Fitting a nanobody to an HxlR family regulator

A surface that mixes charged side chains, exposed backbone and small nonpolar patches poses a problem of placement: a binder must cover the greasy spots while offering a partner to each polar group it buries. The surface here spans helices, strands and loops of a bacterial DNA-binding transcriptional regulator of the HxlR family, and the binder is a nanobody.

Target sequence: MLDQIGSKWAVLVMGELGRHGARRFTELRQHLGGISEKMLTQTLRTLERDGLILRTVYPEAPIRVEYELTPLGQTLRGPLKALTEWSTQHIEEVVDARQKYDERTRK

Starting nanobody: QVQLVESGGGLVQPGGRLRLSCAASGFTFRSFGVQWYRQSPGTERELVAAITPNNGFTDYGDSVKGRFTISRDNAKTTVYLEMNSLKPEDTATYYCSAHDTTRSYWGRGTQVTVSS

The predicted pose of the binder on its target:
């Protein structure tokens, strides 16, 4: 569970869907700069399999596919947002501690 | 037939209040999560509030936290958004959405305008 919902791309996908609602694959790729199509595809399949997102197919021409958080996925938005906010607020302290450790233990 | 109908929008002065309703019919409402989103011209749609089934977990967008309250009445198949201390920045079309693990429904939206 944690290795799946705690992955970088899973957190970012759920965050995007939580902020904006339903998104198409190309919109997600655009906002998640640096993700490959293969990685986004795999991330979306994993989240759908775990019941955290809903994939909806609209029978239009061309076919439109959208992704959005399920009610279960919504319950994770708060915890994941808190974790990313902590990371953003404290990254410099973490880097400083890491540098001090590396200097102390480098051999 | 499935329907989500928003109501309660309108023109209000800064500092005022409004109550939006999202009335549902044609599906088993109590098992659905419901969200309010809003969108102004030239901006991306953003989350306002969310509530999970059975009076569960609630969540809010950062810009409305503390001022807006979402609630649901499963007997009336309706979700409410209480909007207090309204600001010009809250001017937008407000949409409700309902979904479970297999189905997704969206309303047509209701306009909220906060202006002197």
């Amino acid at each position: 569970m944690l290795d799946q919902i705690g992955s970088k791309w899973a957190v970012l996908v759920m965050g995007e869907l939580g902020r904006h609602g339903a998104r198409r694959f190309t919109e997600l790729r655009q906002h998640l700069g640096g993700i490959s199509e293969k990685m986004l595809t795999q991330t979306l399949r994993t989240l759908e399999r775990d019941g955290l997102i809903l994939r909806t197919v609209y029978p239009e021409a061309p076919i439109r596919v959208e992704y959005e958080l399920t009610p279960l996925g919504q319950t994770l938005r708060g915890p994941l947002k808190a974790l990313t906010e902590w990371s953003t607020q404290h990254i410099e302290e973490v880097v400083d501690a890491r540098q001090k450790y590396d200097e102390r233990t480098r051999k | 037939q499935v329907q989500l109908v928003e109501s309660g929008g309108g023109l209000v002065q800064p500092g005022g209040r409004l109550r939006l309703s999202c009335a549902a019919s044609g599906f088993t409402f109590r098992s659905f999560g419901v969200q309010w989103y809003r969108q102004s011209p030239g901006t991306e749609r953003e989350l306002v509030a969310a509530i999970t089934p059975n009076n569960g977990f609630t969540d809010y967008g950062d810009s409305v936290k503390g001022r807006f309250t979402i609630s649901r009445d499963n007997a009336k198949t309706t979700v409410y958004l209480e909007m207090n201390s309204l600001k010009p920045e809250d001017t937008a079309t407000y949409y409700c959405s309902a979904h479970d693990t297999t189905r997704s429904y969206w309303g047509r939206g209701t306009q909220v305008t906060v202006s002197s």

All structures and effects on binding are a model's predictions, not measurements. Residues are numbered sequentially along each chain, not by an antibody scheme.

At the outset, the nanobody's framework residues Tyr37, Glu44, Arg45 and Leu47 meet the target from Arg19 to Arg23. CDR2 lies against the target helix running from Pro71, and CDR3 reaches the strand bearing Glu68. Each candidate carries substitutions in the nanobody and is compared with the incumbent, the best design so far.

The first candidate has serine in place of Thr52 and aspartate in place of Gly56, both in CDR2, and the predicted result is a gain in binding. Thr52 only grazes the target's Pro71 and Thr75, Ser52 makes no lasting contact, and position 56 makes none before or after. The contacts neither explain the gain nor apportion it. Both substitutions are carried forward in the new incumbent.

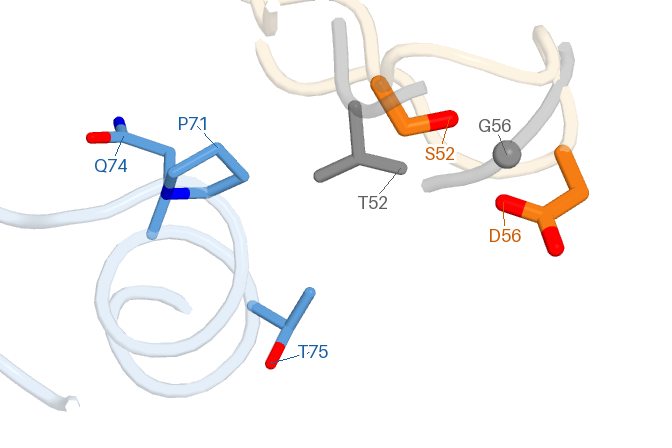
Ser52 and Asp56 with target Pro71, Gln74 and Thr75; old side chains are gray, new ones orange and target residues blue. Throughout, dashed lines are the polar contacts of just the one model drawn; only those that persist from model to model count as bonds in the text.

Isoleucine in place of His99 with lysine in place of Ser104, both in CDR3, is modelled as roughly affinity-neutral. His99 hydrogen-bonds to the backbone of the target's Leu69 and rests on Leu69 and Thr70, whereas isoleucine lies against Leu54 and Glu68. Lysine turns serine's hydrogen bond with the target's Glu68 into a salt bridge. The pose shifts, and the framework loses contacts with the target's His20 while Tyr37 finds new hydrogen bonds. Gains and losses may cancel, and the incumbent stays.

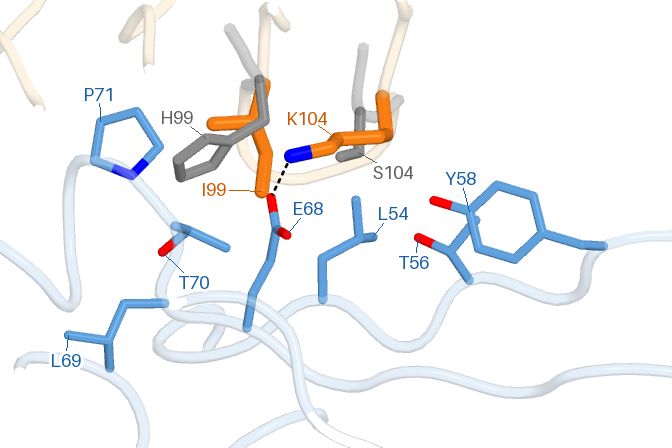
Ile99 and Lys104 with target Leu54, Glu68, Leu69 and Thr70.

It seems from the model that serine in place of Thr102, together with lysine in place of Arg103, is unfavorable to binding. Both CDR3 positions merely brush the target's Leu54, before and after, so the contacts leave the loss unexplained.

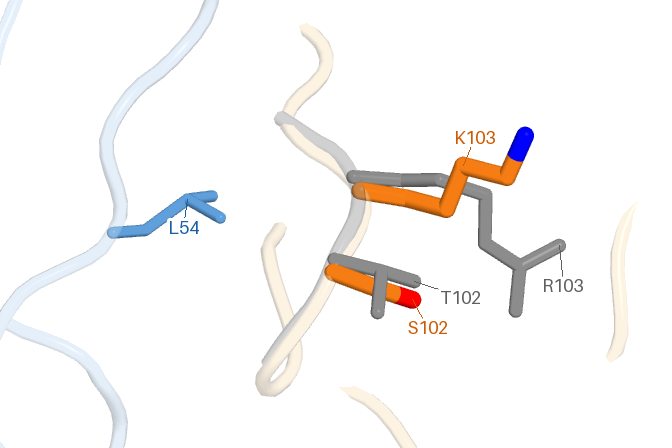
Ser102 and Lys103 with target Leu54.

Lysine in place of Ser104 is next made alone, and the predicted outcome is a decline. The salt bridge to the target's Glu68 forms again, but the pose again shifts and loosens the framework's hold on His20. Binder Glu44 also nears the target's Glu27, and Arg45 its Arg64, both like-charge pairings. The long side chain appears to buy its salt bridge at the expense of the wider fit.

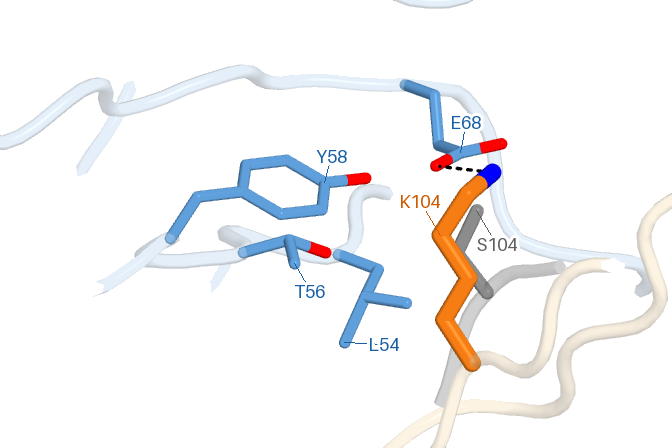
Lys104 with target Leu54, Thr56, Tyr58 and Glu68.

With threonine in place of both Gly33 in CDR1 and Asp59 in CDR2, the computed result is a large loss. No reliable binding geometry emerges. In the incumbent, Gly33 just touches the target's Pro71, and Asp59 forms a salt bridge with Arg77 that neutral threonine cannot reproduce. Either substitution could be responsible.

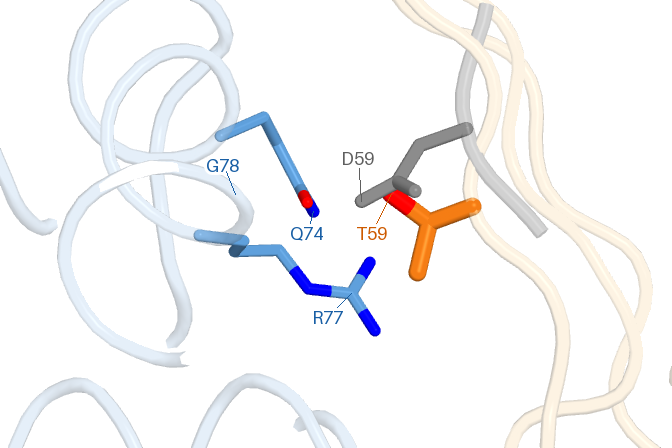
Thr59 with target Gln74, Arg77 and Gly78.

Tyrosine in place of Phe57, in CDR2, is expected to be about affinity-neutral. The ring still lies on the target's Gln74 and Thr75, and the new hydroxyl allows a hydrogen bond to the backbone of Gln74. That bond may only repay the cost of taking the hydroxyl out of water. Phenylalanine is retained.

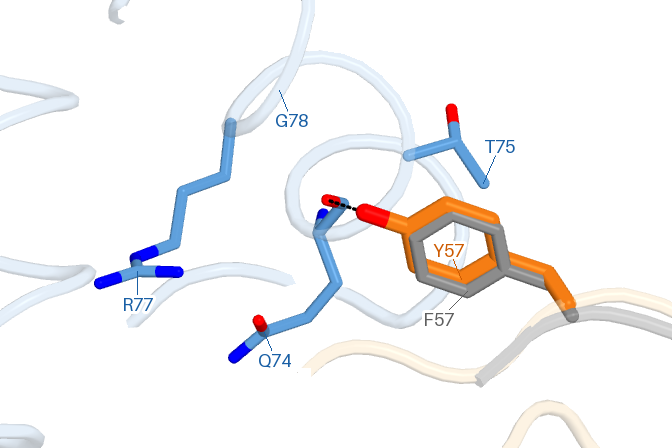
Tyr57 with target Gln74, Thr75, Arg77 and Gly78.

Isoleucine in place of Thr101, in CDR3, appears strongly unfavorable to predicted binding. Threonine has only glancing contact with the target's Leu54 and Thr70, and the variant cannot be placed with confidence. Added bulk or the missing hydroxyl might disturb the loop, but such light contacts do not settle the cause.

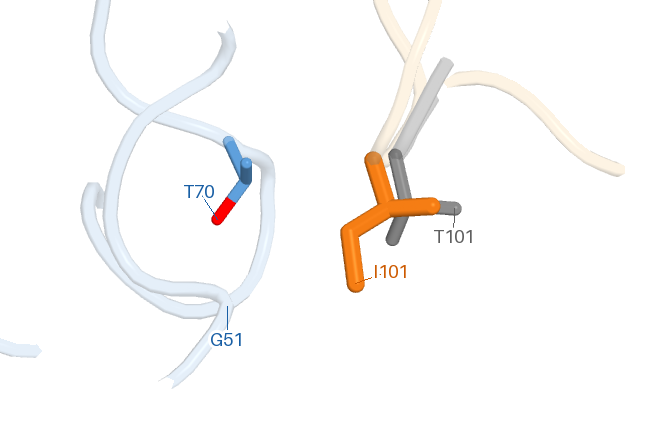
Ile101, laid onto the earlier design's pose, with target Gly51 and Thr70.

The next candidate has serine in place of Gly33 and aspartate in place of Ser104, and predicted binding declines sharply. No dependable complex is found. Serine adds a side chain near the target's Pro71, while aspartate puts a negative charge where Ser104 hydrogen-bonds to the target's Glu68. Repulsion is plausible, though this pair does not isolate it.

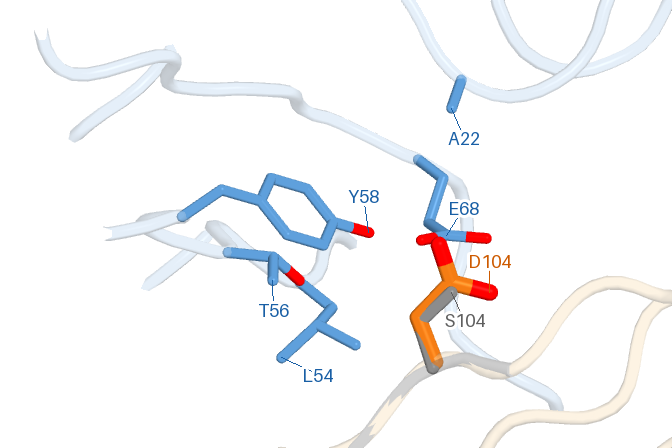
Asp104, laid onto the earlier design's pose, with target Leu54, Thr56, Tyr58 and Glu68.

For tyrosine in place of Asp100, in CDR3, the modelled result is a large loss against the incumbent. Aspartate only skims the target's Leu54, Thr70 and Pro71, yet the variant has no trustworthy pose. The ring may not fit, or the aspartate may help shape the loop.

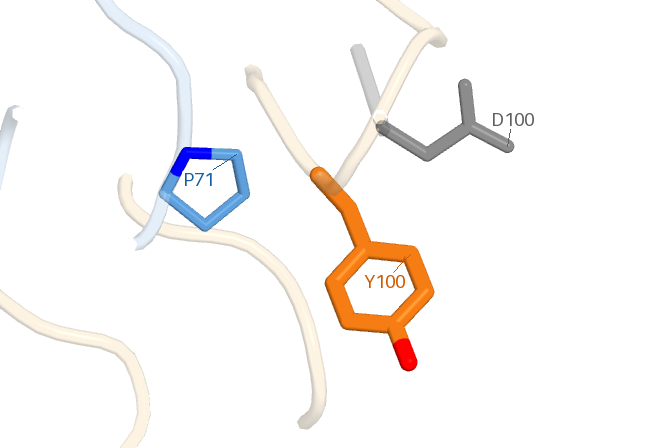
Tyr100 with target Pro71.

Asparagine in place of Phe57 with valine in place of Thr102 is computed to be strongly affinity-reducing. The model finds no convincing arrangement. Losing the ring that covers the target's Gln74 and Thr75 is a likely cause, since tyrosine keeps that ring and is tolerated, but valine near Leu54 may contribute.

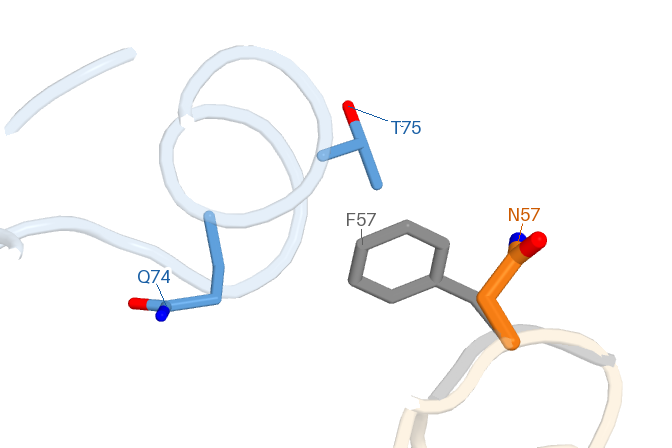
Asn57, laid onto the earlier design's pose, with target Gln74 and Thr75.

Glutamate in place of Arg103 seems, in the prediction, unfavorable to binding. Each side chain makes only marginal contact with the target's Leu54. Reversing the charge could matter at longer range, but the direct contacts offer no explanation.

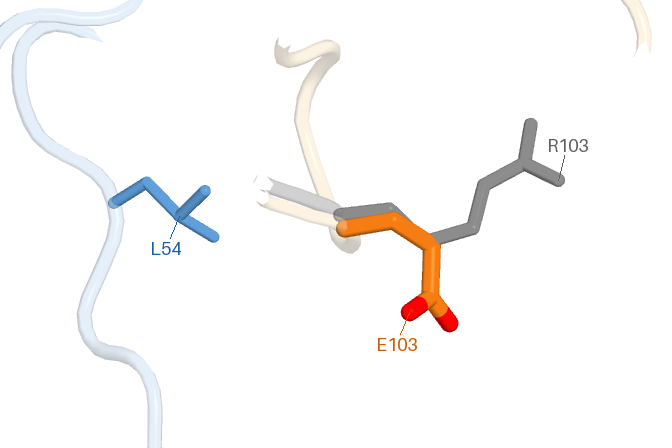
Glu103 with target Leu54.

With histidine in place of Ser97 and valine in place of Ser104, both in CDR3, the expected outcome is a steep decline. The pose becomes uncertain. Both serines lie by the target's Glu68, Ser97 only just touching it. Histidine adds bulk and valine removes a hydrogen-bonding hydroxyl, and their effects cannot be separated.

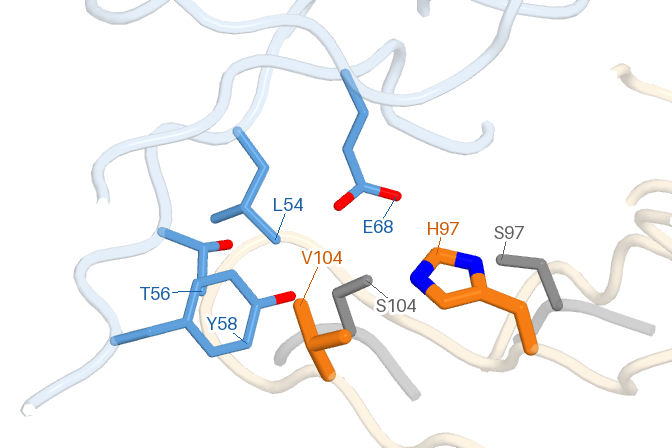
His97 and Val104 with target Leu54, Thr56, Tyr58 and Glu68.

Aspartate in place of Ser104 is now examined alone, and the predicted result is a large loss. Again no credible pose is found, so this substitution does the damage without help from Ser33. A carboxylate presumably repels the target's Glu68, to which serine can donate a hydrogen bond.

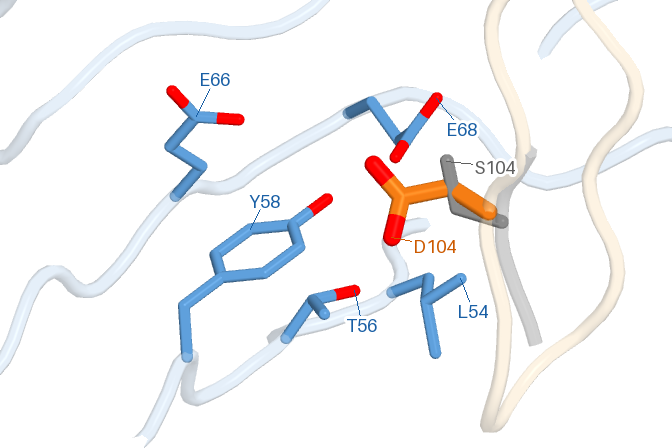
Asp104, laid onto the earlier design's pose, with target Tyr58, Glu66 and Glu68.

Isoleucine in place of Pro53, in CDR2, with tyrosine in place of Ser104 is modelled as affinity-reducing. Proline rests on the target's Pro71, but isoleucine finds no stable contact. Tyrosine leaves Glu68 for the target's Thr70, Pro71 and Gln74, hydrogen-bonding to Gln74 and to the backbone of Leu69 and Thr70. The binder moves, giving Phe57 new contacts while Tyr37 and Glu44 lose their packing on the target's His20. A richer local network evidently need not make a better interface.

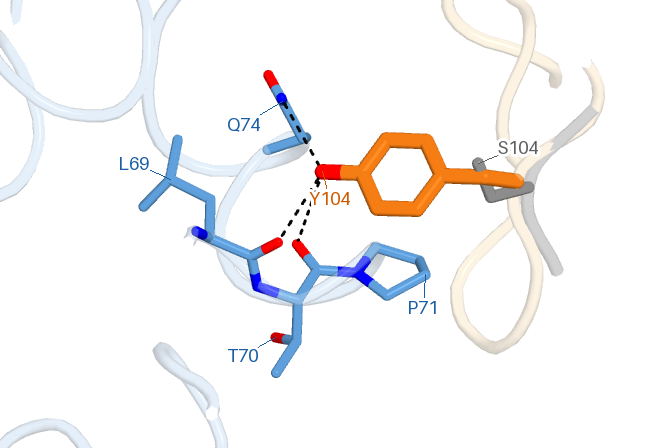
Tyr104 with target Leu69, Thr70, Pro71 and Gln74, the old binder laid onto the new pose.

Methionine in place of Ser97 looks unfavorable to computed binding. Where serine scarcely reaches the target's Glu68, methionine lies against Gln74. The added contact does not account for the loss, although a long nonpolar chain may suit these polar surroundings poorly.

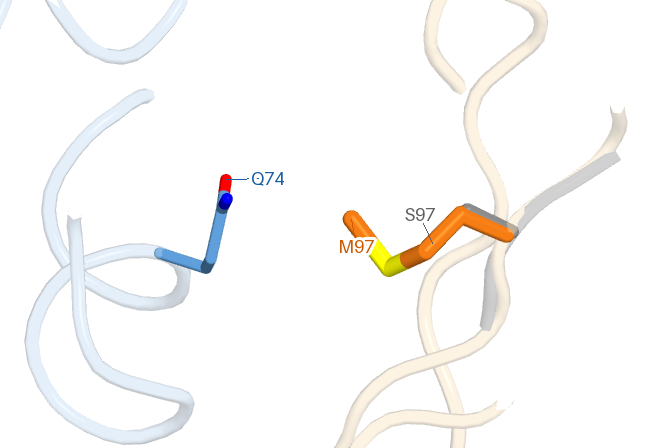
Met97 with target Gln74, the old binder laid onto the new pose.

Tyrosine in place of Phe57 is combined with threonine in place of Asp59, and the predicted outcome is a severe decline. No well-defined complex remains. Because Tyr57 alone is neutral, the comparison points to Thr59, probably through loss of the salt bridge with the target's Arg77.

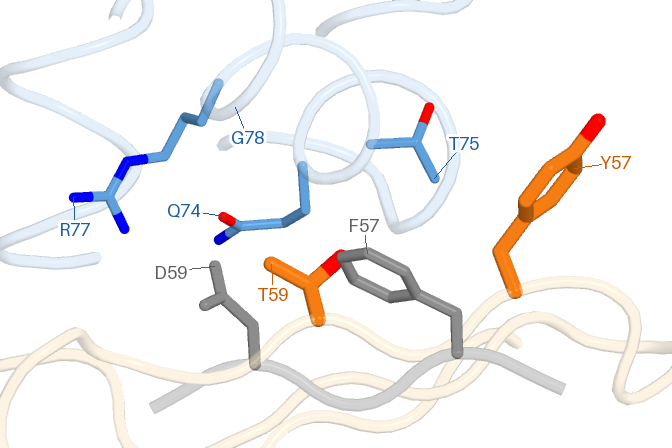
Tyr57 and Thr59 with target Gln74, Thr75, Arg77 and Gly78.

Isoleucine in place of His99 is examined alone, and the predicted result is a gain over the incumbent. Histidine's hydrogen bond to the backbone of the target's Leu69 gives way to packing against Leu54, Glu68 and Pro71. A branched hydrocarbon apparently suits the leucine and proline better than a polar ring does. The earlier parity with Lys104 now reads as a benefit offset by a cost. Ile99 is carried forward.

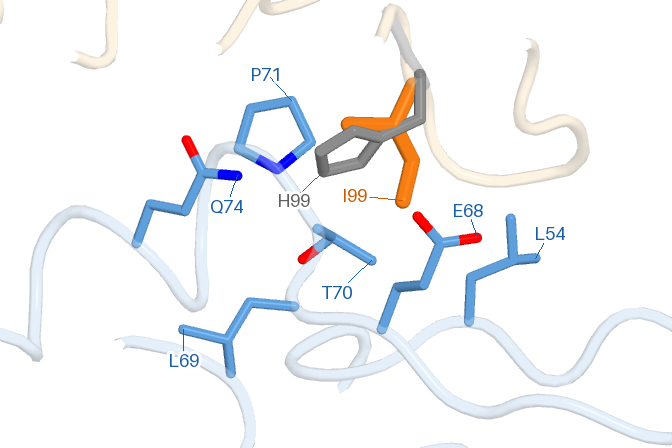
Ile99 with target Leu54, Glu68, Leu69 and Pro71.

Tyrosine in place of both Phe57 and Thr102 is computed to be about affinity-neutral. Tyr57 again keeps the packing on the target's Gln74 and Thr75 and adds a hydrogen bond to the Gln74 backbone. Tyr102, like threonine, hardly meets the target's Leu54, so its ring buys little. The incumbent stays.

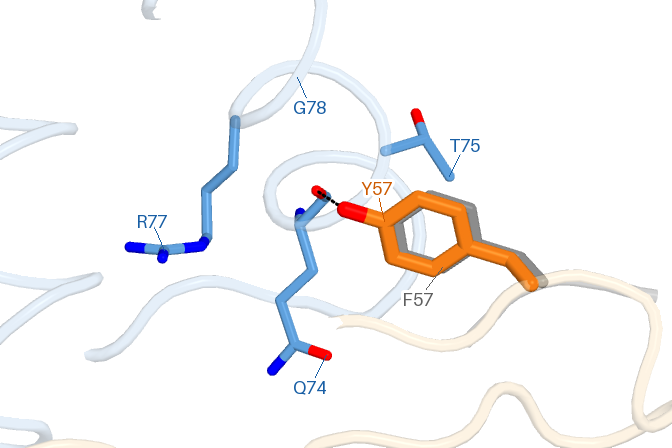
Tyr57 with target Gln74, Thr75, Arg77 and Gly78.

The best design overall therefore carries Ser52, Asp56 and Ile99. It is predicted to bind far better than the starting nanobody, although its modelled interface is only moderately certain.

Final nanobody: QVQLVESGGGLVQPGGRLRLSCAASGFTFRSFGVQWYRQSPGTERELVAAISPNNDFTDYGDSVKGRFTISRDNAKTTVYLEMNSLKPEDTATYYCSAIDTTRSYWGRGTQVTVSS

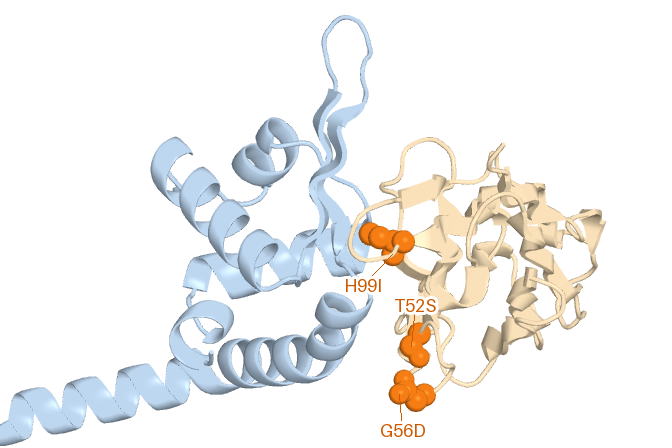
The final complex, target pale blue and binder pale orange, with side chains that differ from the start as orange spheres.

The predictions favor a binder that keeps its framework seated on the target from Arg19 to Arg23, especially on His20, with Asp62 paired to the target's Lys81. They favor a branched nonpolar side chain at binder position 99 against Leu54 and Pro71, an aromatic ring at 57 over Gln74 and Thr75, a carboxylate at 59 for Arg77, and a small hydroxyl at 104 for Glu68. Ser52 and Asp56 are best kept together, though their benefit is unexplained. To be avoided are negative charge at 104, long side chains there that accompany a displaced framework, and bulkier residues at 97, 100 and 101 or an acid at 103, positions where faint contact with the target does not mean freedom to substitute.